Researcher: The target is DNA gyrase subunit A from Streptomyces, possibly just one domain of it: MNDSTRSLRQRLHVLDGLLLAIERRHELVDIVSGCESTDMAVHRITARFGVTEPAARVLLDMQFRRLLPQEVDKLRQEAAQLRATLDP

The starting nanobody, numbered sequentially like the target, is: QVQLQESGGGLVQAGGSLRLSCAASGISISTLIAAWYRQTPGKQRERIAIILSSGVTDYVDSVKGRFTISRDDAKNTMYLQMNSLIPEDTAVYYCNLKLARRGGPENFWGRGTQVTVSS

Predicted structure:
Amino acid sequence: MNDSTRSLRQRLHVLDGLLLAIERRHELVDIVSGCESTDMAVHRITARFGVTEPAARVLLDMQFRRLLPQEVDKLRQEAAQLRATLDP
Amino acid sequence: QVQLQESGGGLVQAGGSLRLSCAASGISISTLIAAWYRQTPGKQRERIAIILSSGVTDYVDSVKGRFTISRDDAKNTMYLQMNSLIPEDTAVYYCNLKLARRGGPENFWGRGTQVTVSS
Repeated sequence: MNDSTRSLRQRLHVLDGLLLAIERRHELVDIVSGCESTDMAVHRITARFGVTEPAARVLLDMQFRRLLPQEVDKLRQEAAQLRATLDP
Repeated sequence: QVQLQESGGGLVQAGGSLRLSCAASGISISTLIAAWYRQTPGKQRERIAIILSSGVTDYVDSVKGRFTISRDDAKNTMYLQMNSLIPEDTAVYYCNLKLARRGGPENFWGRGTQVTVSS
């Protein structure tokens, strides 16, 4: 078992979550703006987007600069490279 | 025709350092996944370090803090800096490039360079 495989899978999960959140960004904003606490926001994000709690915290803290097209392209490329590395 | 050539291997005393280079021709490394593997006789080839085109790196525990993978896209070359070498690091070291494709990744391998660490 290779420890870097587990780390890479965790990173891929976070990247997929970010890409989904960017795609459904209006929905993310509606969820967060309707929450009274960070814990409520994390819970609703995990439920709505199907991500882990650590990934949901990353989505909640996402900087708006990630919406730039060139930033989205970088995320897509990295996710594709992680899939190529992890899938034989 | 894609070719990868490792260099920088050799004999070194324990505690010493080596820097491995992997020069690529026939393909640009700028959008590829790069990695270093090593193999001792009778064992499977082990990936010890990886660097994505984004610059994200990862290492197996046995080399963390001692080895550093890097890339120089302008020179079409990747590197492995190996510090604090121990006899257990003795192996043939291979560079690997991976092209993400539909239907699965395409792998390119170097011929290998021997690293021998004496006590």

Modeller: All structures and binding changes here are computed, and none is confirmed by measurement.

Researcher: Is binding gained or reduced with T31L/L32P?

Modeller: Sharply reduced, by prediction. In the binder's CDR1, T31 hydrogen-bonds through its backbone to target Q81, which L32 only grazes. The mutant has no reliable pose, so its contacts are unknown. Proline restricts the backbone and may distort this loop.

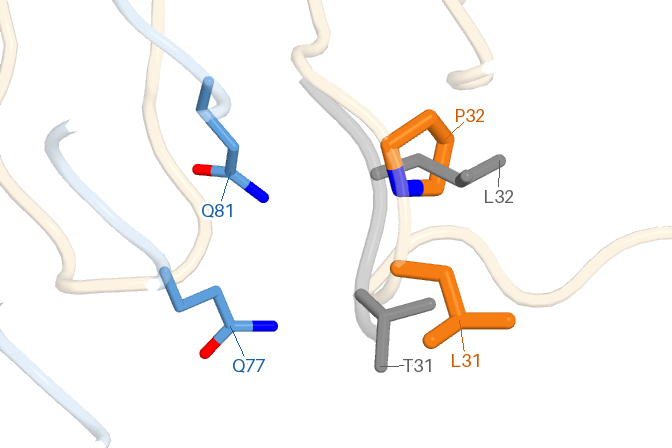
T31L/L32P is overlaid on the earlier pose near Q77 and Q81, with old side chains gray, new ones orange and target residues blue. Each close-up shows one of several predicted models, with close polar atoms joined by dashes; the discussion ignores those that don't recur across predictions.

Researcher: Should I expect S53R/S54M to leave binding intact, or change it?

Modeller: Expect a large change for the worse. In CDR2, S53 hydrogen-bonds to target Q81 through both backbone and side chain, while S54 brushes target E78 and Q81. No dependable pose emerges, perhaps because two long side chains crowd a turn suited to serines.

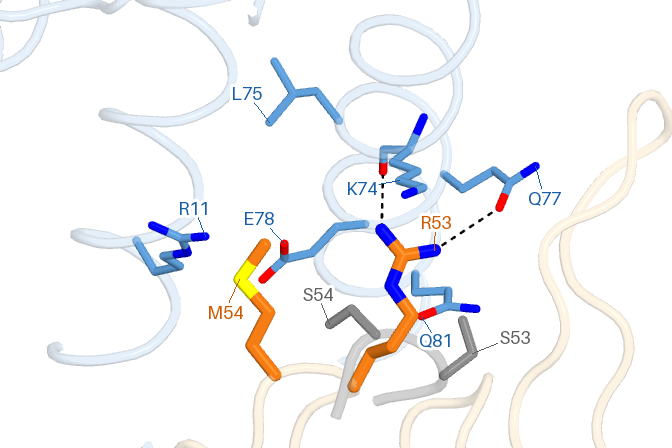
S53R/S54M is shown with target Q77, E78 and Q81.

Researcher: Before I order Y59F/A100S, does it hurt binding?

Modeller: Yes, predicted binding suffers, and the pose becomes uncertain. Y59 in CDR2 lies at the fringe of target S4, and A100 in CDR3 skims target A80 and A84. Such faint contacts don't explain the loss.

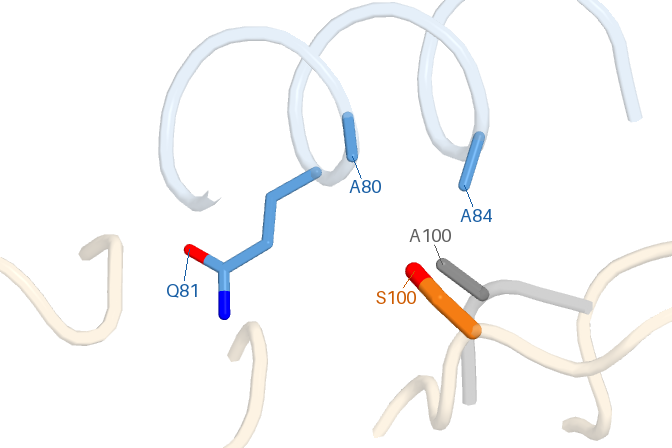
A100S is shown with target A80, Q81 and A84.

Researcher: Should I33L/S54V be considered a gain-of-binding mutant?

Modeller: No, it is predicted to lose heavily. I33 in CDR1 rests against target Q81. Leucine moves the branch point outward, while valine removes the binder's hydroxyl at 54. Either could spoil the fit, but there is no trustworthy pose to check.

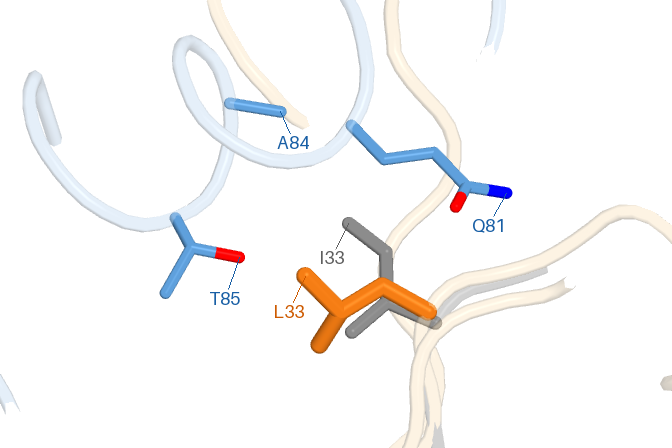
I33L is shown with target Q81, A84 and T85.

Researcher: Does S53R/S54D give better affinity than the current lead, the starting design?

Modeller: No, far poorer predicted affinity, with no settled pose. Arginine again removes the hydroxyl that bonds to target Q81, and aspartate could repel target E78. S53R is suspect, though both of its mutants also change binder S54.

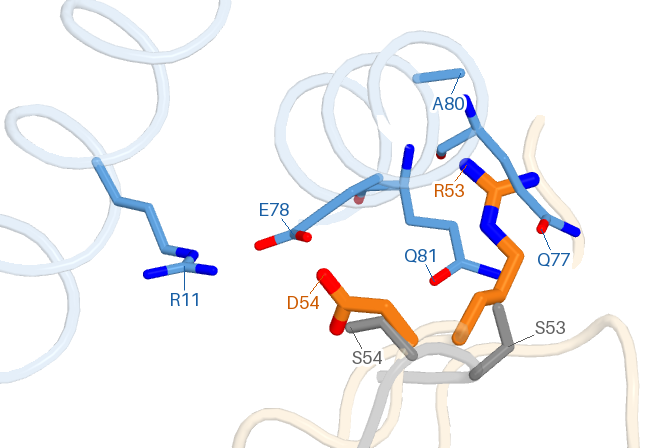
S53R/S54D is overlaid on the earlier pose near target Q77, E78 and Q81.

Researcher: With V56P/P105E, is binding gained or reduced?

Modeller: Greatly reduced in the model, which cannot place the mutant reliably. V56 in CDR2 leans on target R11, and P105 in CDR3 on target A84. Proline may strain CDR2, and glutamate is probably a poor partner for alanine's methyl group.

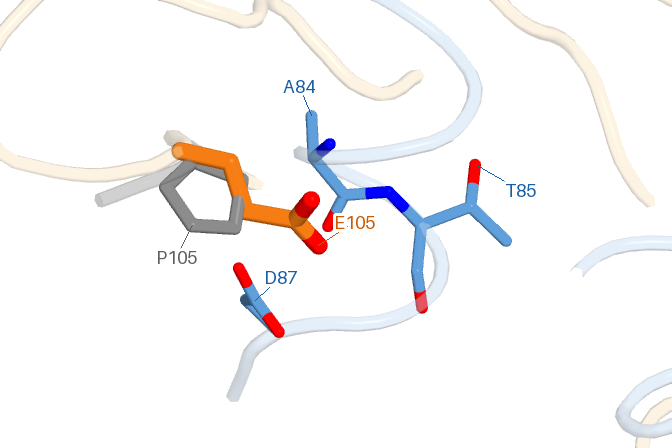
P105E is overlaid on the earlier pose near target A84, T85 and D87.

Researcher: Does S54R/V56Q leave binding intact?

Modeller: No, predicted binding is much worse. Arginine replaces a small residue beside target E78, and polar glutamine replaces the valine against target R11. Without a credible pose, I can only infer that any attraction to E78 fails to offset a disturbed fit.

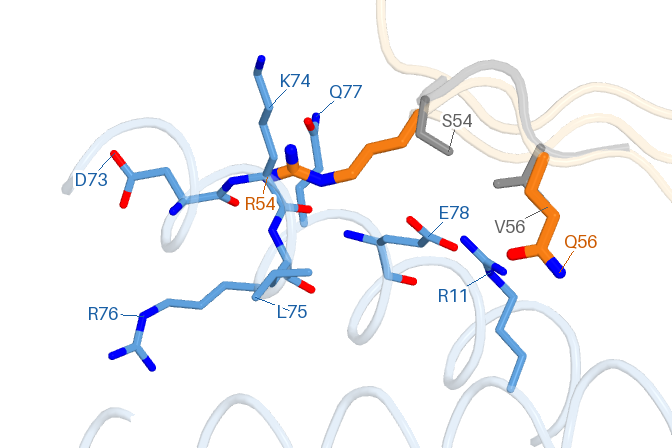
S54R/V56Q is overlaid on the earlier pose near target R11, Q77 and E78.

Researcher: Before T31N/L52G goes on the order sheet, does it hurt?

Modeller: Yes, predicted binding suffers badly, and the pose is unresolved. L52 in CDR2 sits against target E78 and L82, so glycine probably leaves a gap there. Asparagine might also shift the backbone bond from binder position 31 to target Q81.

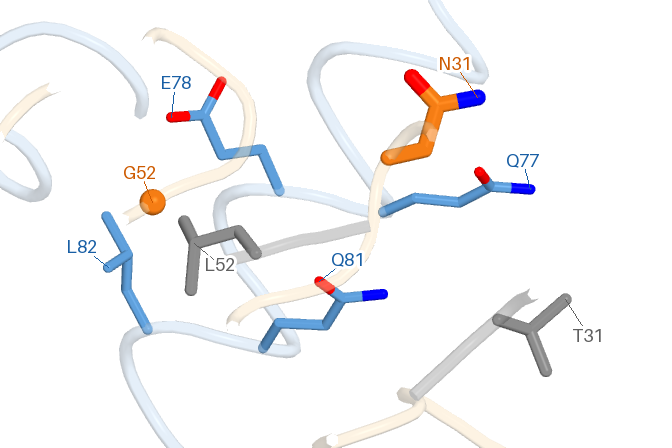
L52G/T31N is shown with target E78, Q81 and L82.

Researcher: Is T31L/K98Y a gain-of-binding mutant?

Modeller: No, it loses binding in the prediction. K98 in CDR3 lightly touches target A84 and T85, and tyrosine swaps its flexible, charged chain for a ring. The bond from binder T31 to target Q81 is at stake again, but an uncertain pose leaves the cause open.

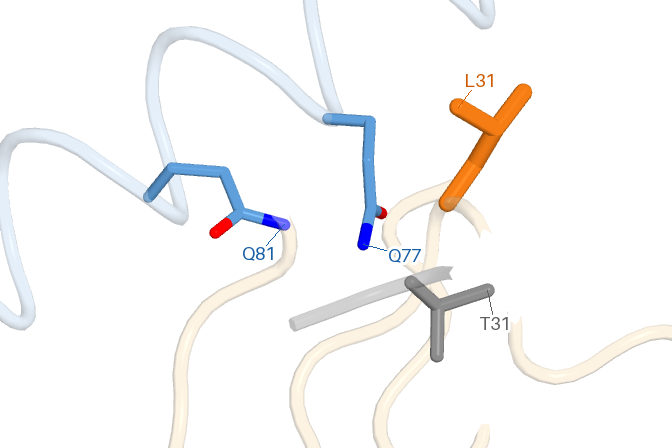
T31L is shown with target Q77 and Q81.

Researcher: Does S53G/P105S have better affinity than the current lead?

Modeller: No, poorer computed affinity, with no firm pose. Glycine cannot make the side-chain bond from binder 53 to target Q81, and serine removes the ring against target A84. Both substitutions could also loosen their loops.

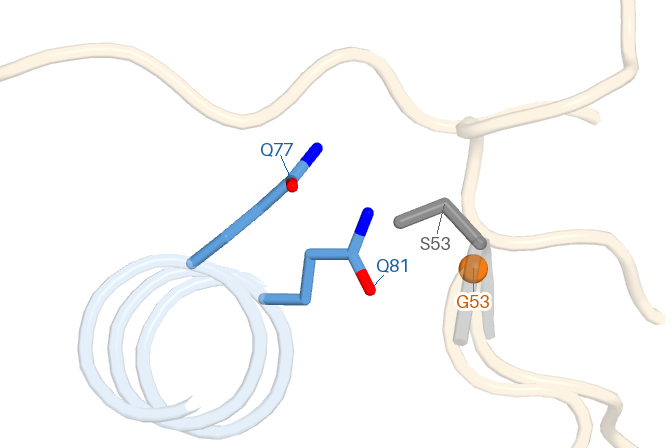
S53G is shown with target Q77 and Q81.

Researcher: Does S53G/S54N gain or reduce binding?

Modeller: It greatly reduces predicted binding, and the placement is unreliable. The hydroxyl facing target Q81 goes again, and a larger amide arrives beside target E78. Both shrinking and enlarging binder S53 accompany losses, suggesting its hydrogen bond matters, though it never changes alone.

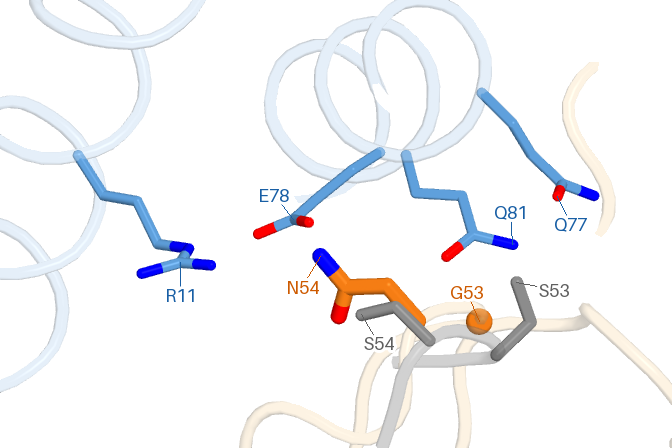
S53G/S54N is overlaid on the earlier pose near target Q77, E78 and Q81.

Researcher: Should I expect D58S/K98L to change binding?

Modeller: Yes, expect it to worsen. D58 in CDR2 lies against target L8, and binder K98 borders target A84 and T85. Both charges disappear and no convincing pose remains. The old contacts don't reveal which substitution costs binding.

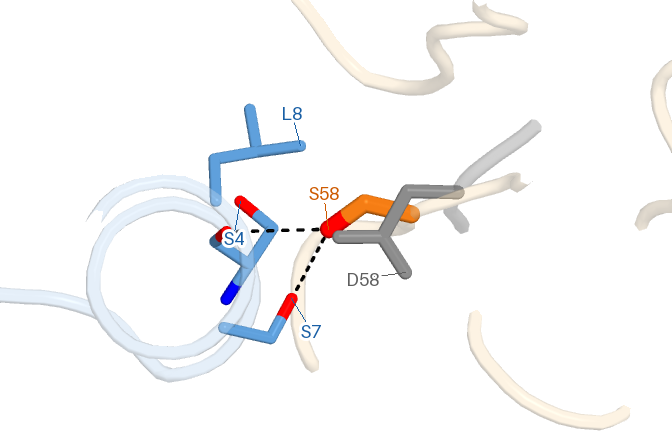
D58S is shown with target S4, S7 and L8.

Researcher: Before I order D58S/L99R, does it hurt binding?

Modeller: No, it is predicted to help, and it becomes the current lead. Binder S58 keeps the contact with target L8 and adds a hydrogen bond to the backbone of target S4. Framework R47 gains one to the backbone of target T85. CDR3 position 99 makes no lasting target contact as leucine or arginine.

A neutral serine may suit the surface near L8, but D58S also appears in a losing mutant. Its partner therefore matters: K98L may hurt, L99R may help indirectly, or both.

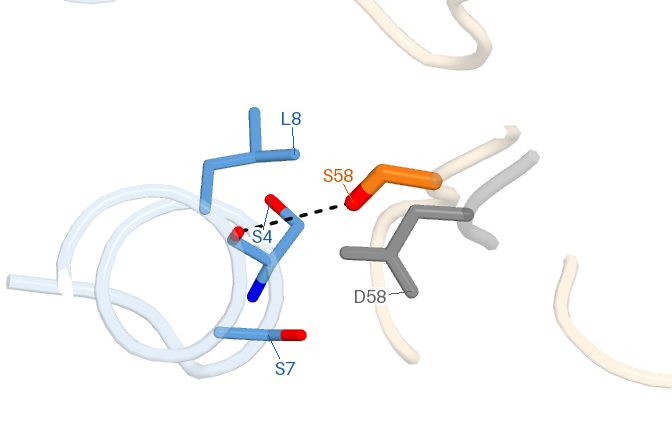
D58S is shown beside target S4, S7 and L8.

Researcher: On that lead, does I50M/S54P count as gaining binding?

Modeller: No, the predicted loss is large. I50 in CDR2 nestles against target T85. Methionine is more flexible, and proline at binder 54 may bend the turn that presents S53 to target Q81. No reliable pose supports either explanation.

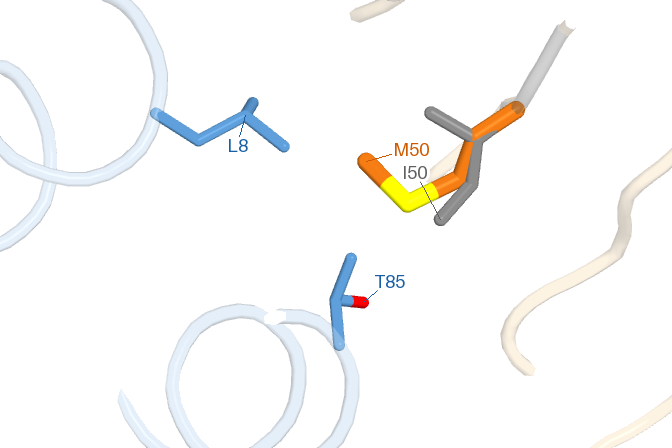
I50M/S54P is overlaid on the earlier pose near target L8 and T85.

Researcher: Does V56W/P105S give better affinity than the current lead?

Modeller: Yes, better predicted affinity, so both substitutions carry forward. Where valine meets only target R11, binder W56 spans target L8, R11 and L82. Its broad ring plausibly suits the leucines and arginine's long side chain. Binder S105 only brushes target A84, so tryptophan is the likelier contributor, though it isn't isolated.

Other contacts shift too. Binder S58 trades target S4 and L8 for a hydrogen bond to target S7, and binder R47 loses its bond to target T85. Binder V60 now touches target D3, and framework D61 makes a backbone bond to it.

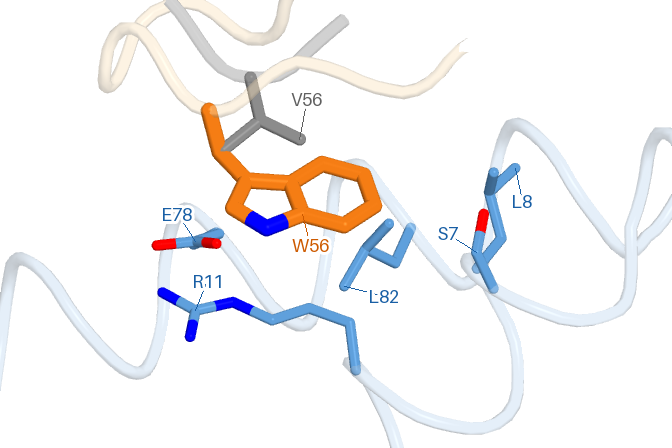
V56W is shown with target L8, R11 and L82.

Researcher: Is binding gained or reduced with I33V/L52F?

Modeller: Gained, by prediction, making this the current lead. Binder V33 keeps isoleucine's contact with target Q81. Binder F52 covers target L8, Q81 and L82, where leucine meets E78 and L82, and binder S54 now settles against E78. Three contacts go: binder I50 with target T85, W56 with target L82, and V60 with target D3. The ring may bridge the target's leucines while valine makes room, but their effects can't be separated.

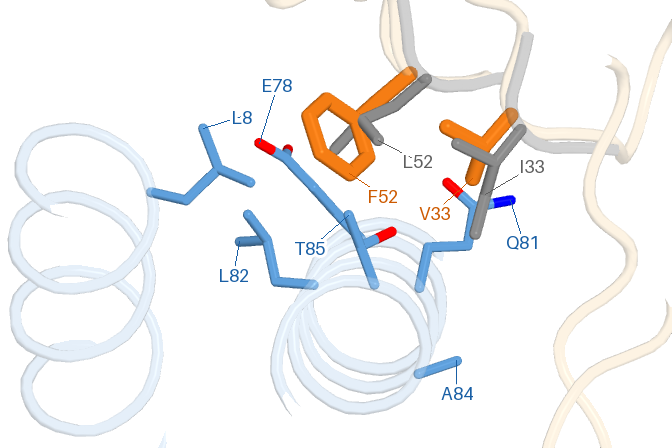
L52F/I33V is shown with target L8, E78, Q81 and L82.

Researcher: Which design is best overall?

Modeller: The one carrying I33V/L52F/V56W/D58S/L99R/P105S, with a confidently modelled interface and far better predicted binding than the start: QVQLQESGGGLVQAGGSLRLSCAASGISISTLVAAWYRQTPGKQRERIAIIFSSGWTSYVDSVKGRFTISRDDAKNTMYLQMNSLIPEDTAVYYCNLKRARRGGSENFWGRGTQVTVSS

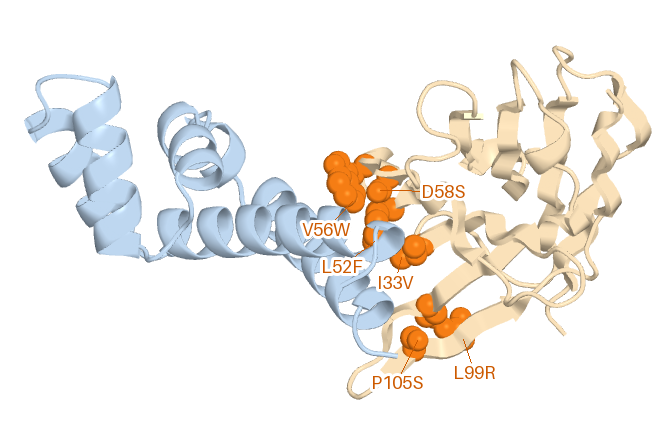
The final complex shows the target in pale blue, the binder in pale orange and the substituted side chains as orange spheres.

Researcher: What does this target want from a binder?

Modeller: The predictions favor aromatic rings at binder 52 and 56, over the helical surface formed by target L8, R11, Q81 and L82. Around them they favor small hydroxyl side chains: S53 bonds to target Q77 and Q81, S54 to target E78, and S58 to target S7.

Target Q81 is the hub, also receiving the backbone bond from binder T31 and contacts from compact V33 and A100. At the edges, binder K98 rests against target T85, and binder D61 bonds through its backbone to target D3 despite their like charges.

The predictions argue against replacing binder T31, S53, S54 or K98, removing the side chain at 52, or adding prolines to CDR1 or CDR2. Every substitution comes paired with another, so these preferences remain inferences.